# Mutating a nanobody against an MmcQ/YjbR family protein

Our target was a putative DNA-binding protein of the MmcQ/YjbR family, from Actinomycetes.

Here is the target sequence: MDETVITRIREICLRLPEALEKPFGGHTSPAFRVRNKLFVMTSEDGLSMTFKAGPGVQEALVSDAPEQFFVPPYVGSKGWVGARLDVPQDWAEIADLIEDSYRLIAPRRLGASIVRPAG

And here is the starting nanobody, numbered sequentially rather than by an antibody scheme: EVQLVESGGGLVQPGGSLRLSCAASGFTLRPRHFIGWVRRAPGKGEELVARIFLGNGNTYYADSVKGRFTISADISKNTAYLQMNSLRVEDTAVYYCARLYKTEDGTDYASIWGQGTLVTVSS

Every structure and outcome I describe came from a prediction model, not a measurement, and real binding may differ.

## Arg99Val + Glu104Gln

For the binder carrying Arg99Val + Glu104Gln, the predicted association was strongly disfavored relative to the starting design, which remained the current lead. Both positions sat in the nanobody's CDR3. Arg99 had formed salt bridges with the target's Asp96 and Asp100, and Glu104 with its Lys52. With both charges gone, the model could not place the mutant reliably. Losing those ion pairs was a plausible cause, but we could not divide the blame between the mutations.

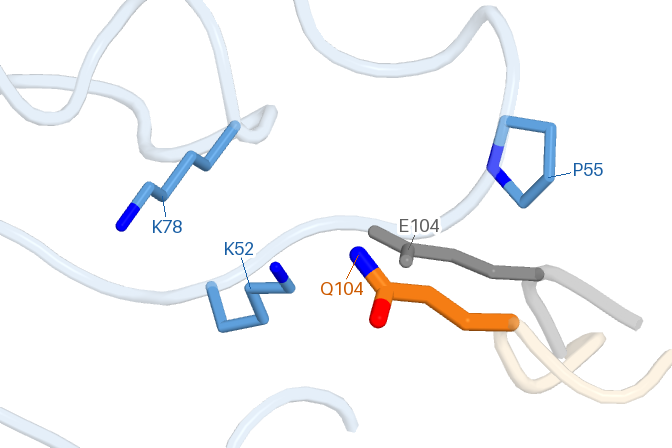
Glu104Gln near target Lys52, Pro55 and Lys78, with the old side chain in gray, the new one in orange and target residues in blue. In every panel, a dashed line is a polar contact in that particular model; some don't hold up in repeat predictions, and the text doesn't count them.

## Glu104Asp

With Glu104Asp in place, the current lead was predicted to be outperformed, and we carried the mutation forward. Aspartate kept the negative charge and the salt bridge to Lys52, on a strand of the target. Being one methylene shorter, it may have had less flexibility to give up on binding, but the contacts alone did not explain the gain.

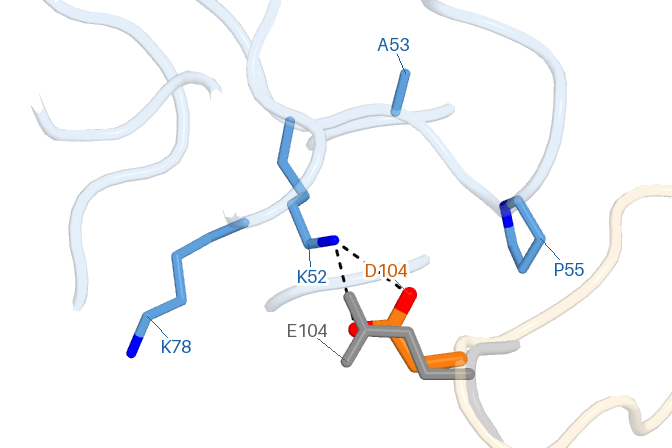
Glu104Asp beside target Lys52, Ala53, Pro55 and Lys78.

## Arg30Gly

For Arg30Gly, in CDR1, the model expected binding to fall steeply, so we kept the arginine. It had paired with two target carboxylates, Asp90 in a loop and Glu93 on a helix, while also resting against Glu93. Glycine offered no charge and a looser backbone, either of which might explain why no dependable complex emerged.

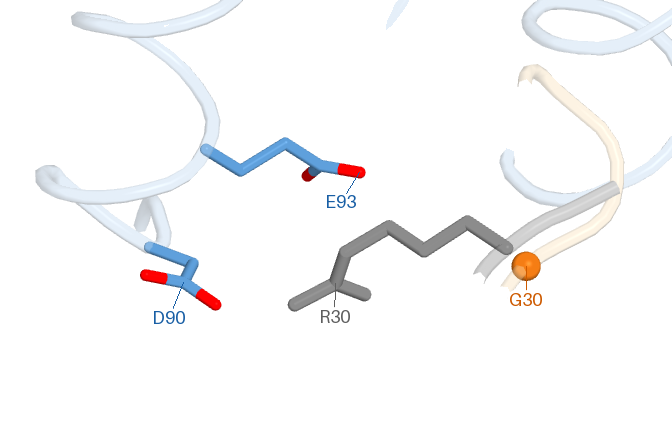
Arg30Gly with target Asp90 and Glu93.

## Arg99Tyr

Arg99Tyr severely undermined the modelled interaction, and the current lead stood. This time the binder's Arg99 changed alone, and that was enough to leave the binding arrangement uncertain. Tyrosine can donate a hydrogen bond, but it is neutral, and the target's Asp96 and Asp100, about one helical turn apart, apparently called for a positive partner.

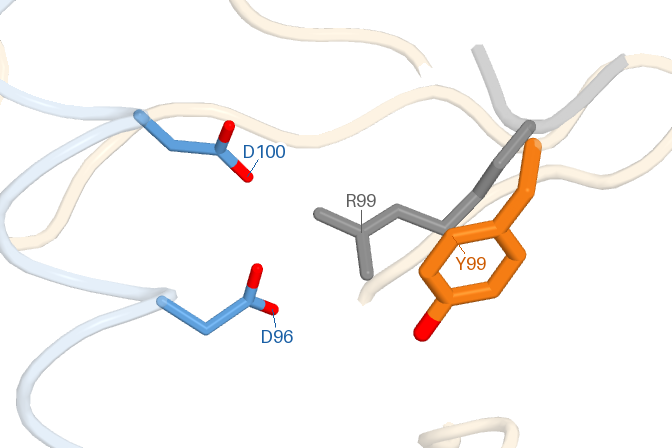
Arg99Tyr laid onto the earlier design's pose, with target Asp96 and Asp100.

## Ser111Gln

The computed outcome for Ser111Gln, compared with the current lead, was a large loss, and we set it aside. This serine, late in CDR3, had nestled against the target's Arg103. Glutamine is also polar but considerably longer, so crowding was a reasonable guess, though we had no trustworthy mutant structure in which to check it.

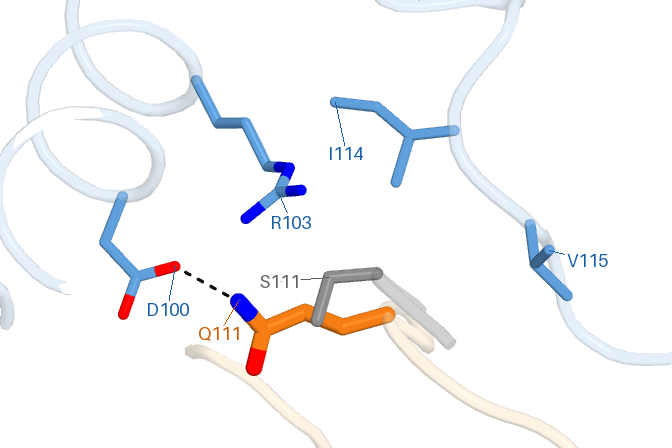
Ser111Gln among target Asp100, Arg103, Ile114 and Val115.

## Arg32Tyr + Asp104Ile

For the binder carrying Arg32Tyr + Asp104Ile, association was predicted to be far less favorable than for the current lead, and the pair was dropped. Arg32, in CDR1, had lain against the target's Leu61 and Leu97 and formed salt bridges with Glu93 and Asp96. The binder's Asp104 had paired with target Lys52, something a hydrophobic isoleucine cannot do. The model found no convincing fit, and this mutant alone could not tell us which mutation was responsible.

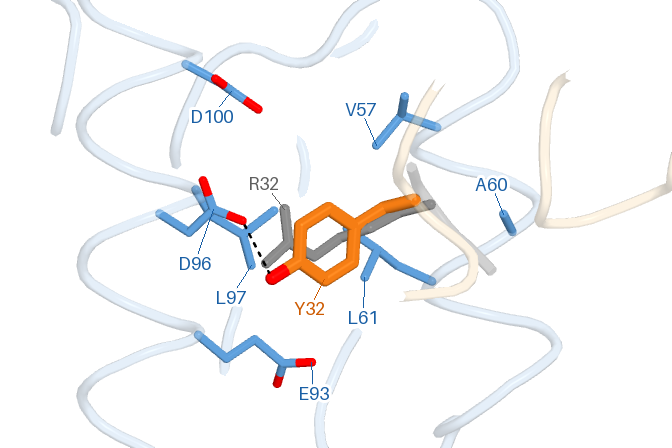
Arg32Tyr with target residues including Leu61, Glu93, Asp96 and Leu97.

## Arg30Tyr

When Arg30Tyr went in, the current lead remained by far the better predicted binder. The arginine's salt bridges to target Asp90 and Glu93 were no longer possible, and the mutant's placement became doubtful. Notice that tiny glycine and bulky tyrosine had now both fared badly here, which suggested that charge mattered more than simply filling space.

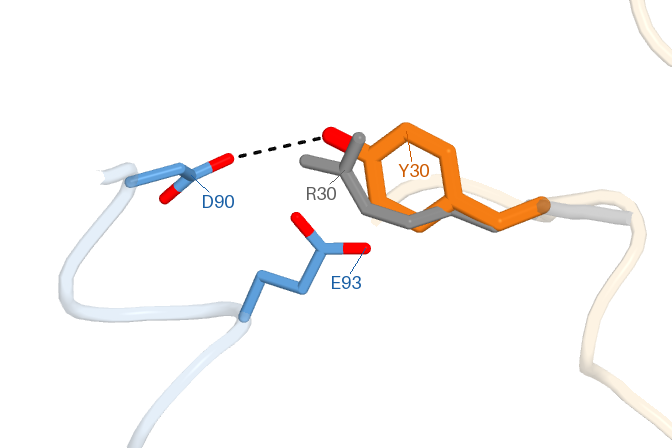
Arg30Tyr beside target Asp90 and Glu93.

## Leu100Pro

For Leu100Pro, the model expected binding to drop sharply, and leucine stayed. This CDR3 residue had made hydrophobic contact with the target's Val115, whereas the proline mutant could not be positioned with any certainty. Proline restricts the backbone and lacks an amide hydrogen, so it may have distorted the loop right beside the binder's Arg99.

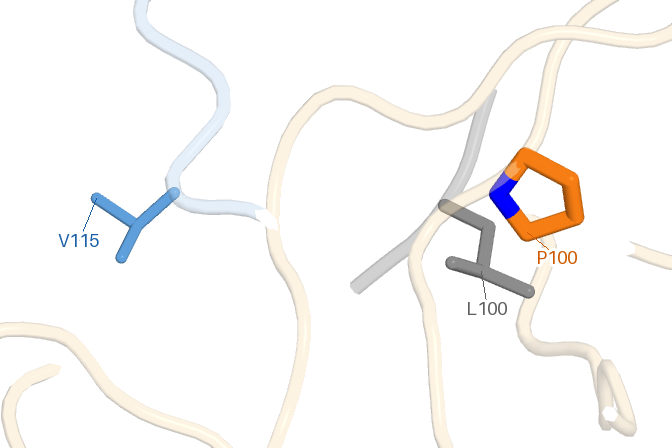
Leu100Pro with target Val115.

## Tyr109Gly

Through Tyr109Gly, the predicted interaction was greatly weakened, so we retained the tyrosine. From CDR3, it had leaned on the target's Arg108 and Ile114, while glycine merely grazed Ser113 and Ile114. Elsewhere, binder Arg99 lost its salt bridge to target Asp100, and binder Lys102 lost contact with target Pro55. The ring therefore seemed both to supply surface and to help seat the rest of the loop.

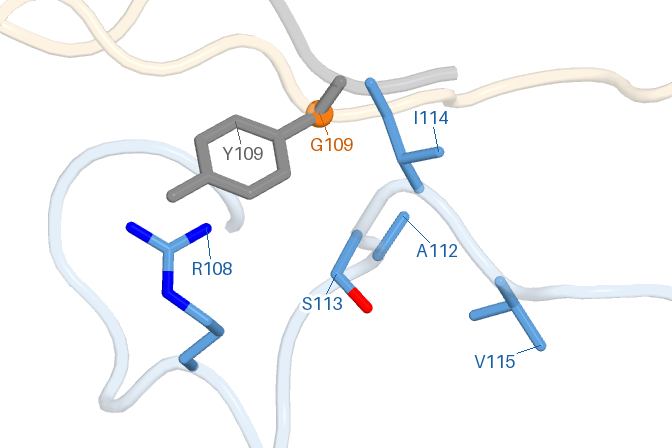
Tyr109Gly with target Arg108 and the stretch from Ala112 to Val115.

## Thr107Arg

Against the current lead, the predicted result for Thr107Arg was a loss, and it was not kept. The CDR3 threonine had only brushed the target's Val115, and arginine found no lasting partner. Binder His33 gained a hydrogen bond to target Asp96, and target Ile114 traded its contact with binder Tyr109 for one with Trp113. A long, charged side chain probably had little to offer beside a valine, and the shifted contacts evidently did not compensate.

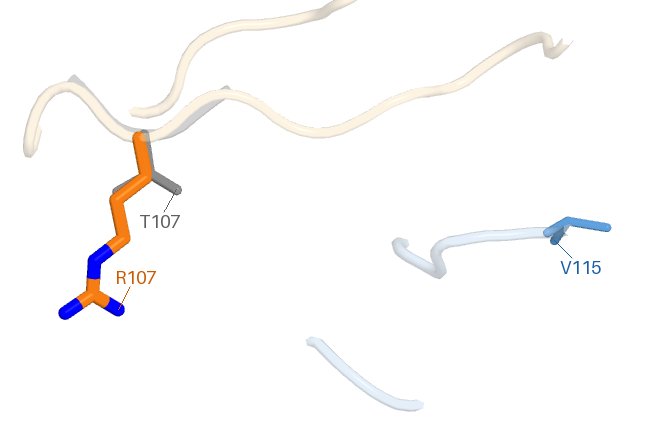
Thr107Arg near target Val115.

## Phe34Tyr

For the binder carrying Phe34Tyr, the computed association was favored over the current lead, so this mutation joined Glu104Asp. The CDR1 phenylalanine had made only glancing contact with the target's Pro55 and Val57. Tyrosine formed a hydrogen bond to the backbone of Pro55. That was the likely source of the gain, since the ring was preserved and the added hydroxyl suited a backbone carbonyl in a target loop.

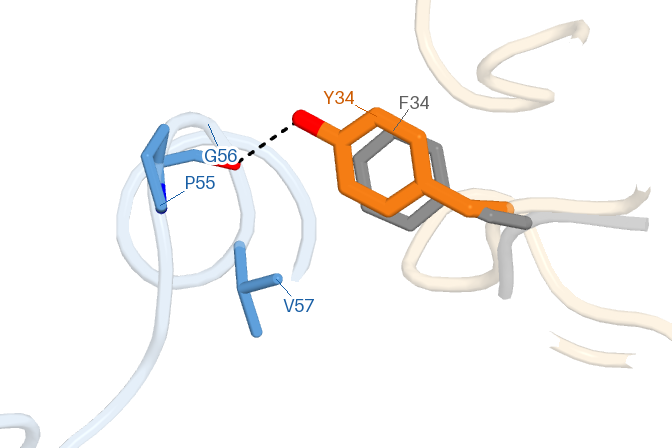
Phe34Tyr beside target Pro55, Gly56 and Val57.

## Arg32Tyr + Lys102Val

With Arg32Tyr + Lys102Val, the current lead was expected to be surpassed, and both mutations went forward. Tyr32 gave up the arginine's salt bridges but still lay against the target's Leu61 and Leu97, now also touching Val57 and Glu93 and hydrogen bonding to Asp96. In CDR3, Val102 rested on target Pro55, as the lysine had. Binder His33 gained a hydrogen bond to target Asp96, and Phe53 in CDR2 reached target Val57 and Ala60. Binder Arg30 stopped packing against target Glu93 but kept the salt bridge.

An aromatic ring with a polar tip plausibly suited this border between hydrophobic and acidic surface, although neither mutation could claim the credit alone. Recall that Arg32Tyr had fared badly alongside Asp104Ile. Suspicion now shifted toward that isoleucine, with the caveat that binder positions 34 and 102 also differed.

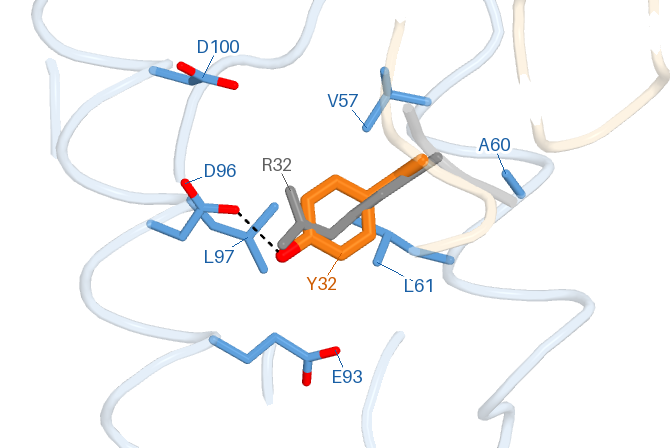
Arg32Tyr among target residues including Val57, Leu61, Glu93, Asp96 and Leu97.

## Leu100Phe

For Leu100Phe, the model expected binding to fall, and leucine again stayed. In the current lead it made only faint contact with the target's Val115, and phenylalanine held no consistent contact at all. So small a change hardly explained the result, though the rigid ring may have fitted the base of CDR3 less well.

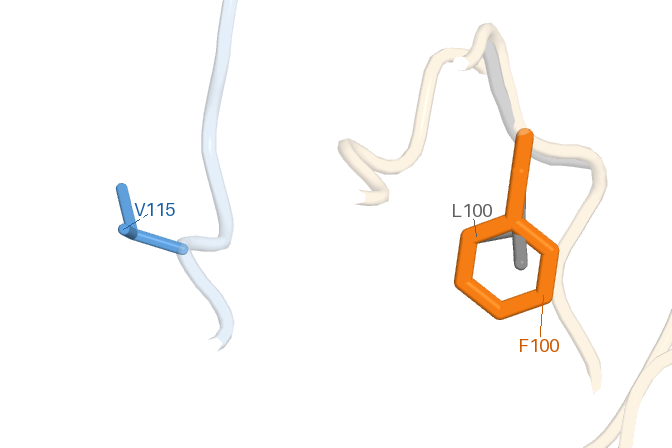
Leu100Phe near target Val115.

## Tyr32Arg + Asp104Glu

Owing to Tyr32Arg + Asp104Glu, which restored two starting residues, the modelled interaction was badly undermined, and we kept the current lead. Arg32 regained its salt bridges to target Glu93 and Asp96 but lacked tyrosine's contact with Val57, while Glu104 still paired with target Lys52. Binder Pro31 picked up target Asp64, but the binder lost the hydrogen bond from His33 to target Asp96, the salt bridge from Arg99 to target Asp100, and a backbone hydrogen bond from Asp108 to target Val115.

Glutamate had already trailed aspartate at position 104, so we could not blame the arginine alone. Restoring salt bridges at one spot did not guarantee a better interface overall.

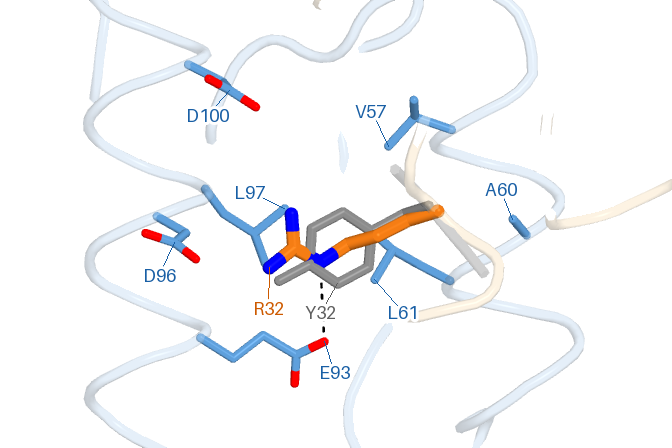
Tyr32Arg with target residues including Val57, Leu61, Glu93, Asp96 and Leu97.

## Arg99Phe

The predicted outcome for Arg99Phe, relative to the current lead, was a heavy loss, and it was discarded. Where arginine had bridged the target's Asp96 and Asp100, phenylalanine made no stable contact. Binder Pro31 again met target Asp64, and binder Asp108 again lost its backbone bond to target Val115. As with tyrosine here, a neutral ring seemed a poor answer to two carboxylates.

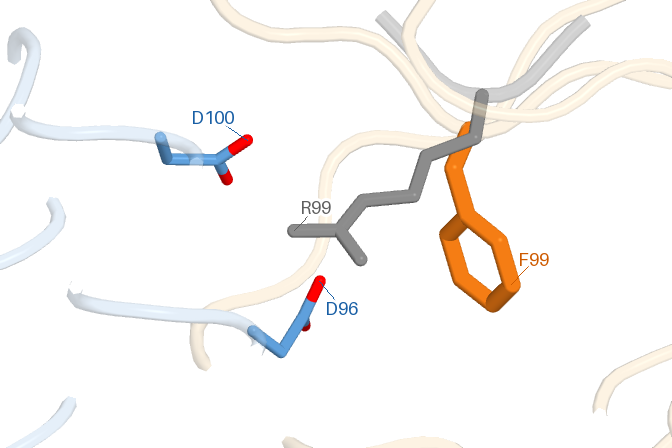
Arg99Phe beside target Asp96 and Asp100.

## What this target wanted from a binder

The best design carried Arg32Tyr + Phe34Tyr + Lys102Val + Glu104Asp. It was predicted to bind far better than the starting nanobody, with a confidently modelled interface.

Here is its sequence: EVQLVESGGGLVQPGGSLRLSCAASGFTLRPYHYIGWVRRAPGKGEELVARIFLGNGNTYYADSVKGRFTISADISKNTAYLQMNSLRVEDTAVYYCARLYVTDDGTDYASIWGQGTLVTVSS

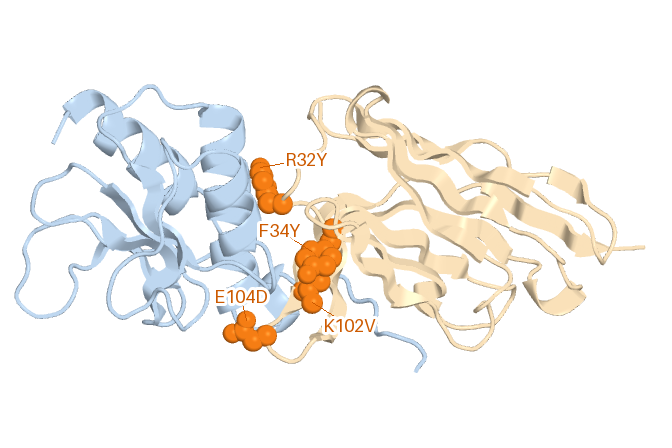
The whole final complex, with the target in pale blue, the binder in pale orange and the side chains that differ from the start as orange spheres.

So what should you take away? The predictions favored arginine at binder position 30, facing the target's Asp90 and Glu93, and at 99, facing its Asp96 and Asp100. Opposite target Lys52 they favored an acid at 104, with aspartate ahead of glutamate.

They also favored tyrosine at 34, to reach the backbone of target Pro55, and at 109, to cover target Arg108 and Ile114. Tyrosine at 32 and valine at 102 were supported as a pair. Along CDR3, the model preferred leucine at 100, threonine at 107 and a small serine at 111, against target Arg103.

The predictions argued against neutralizing positions 30, 99 or 104, though the evidence for 104 came only from double mutants. They also disfavored removing the ring at 109, putting proline at 100, and the larger side chains tried at 100, 107 and 111.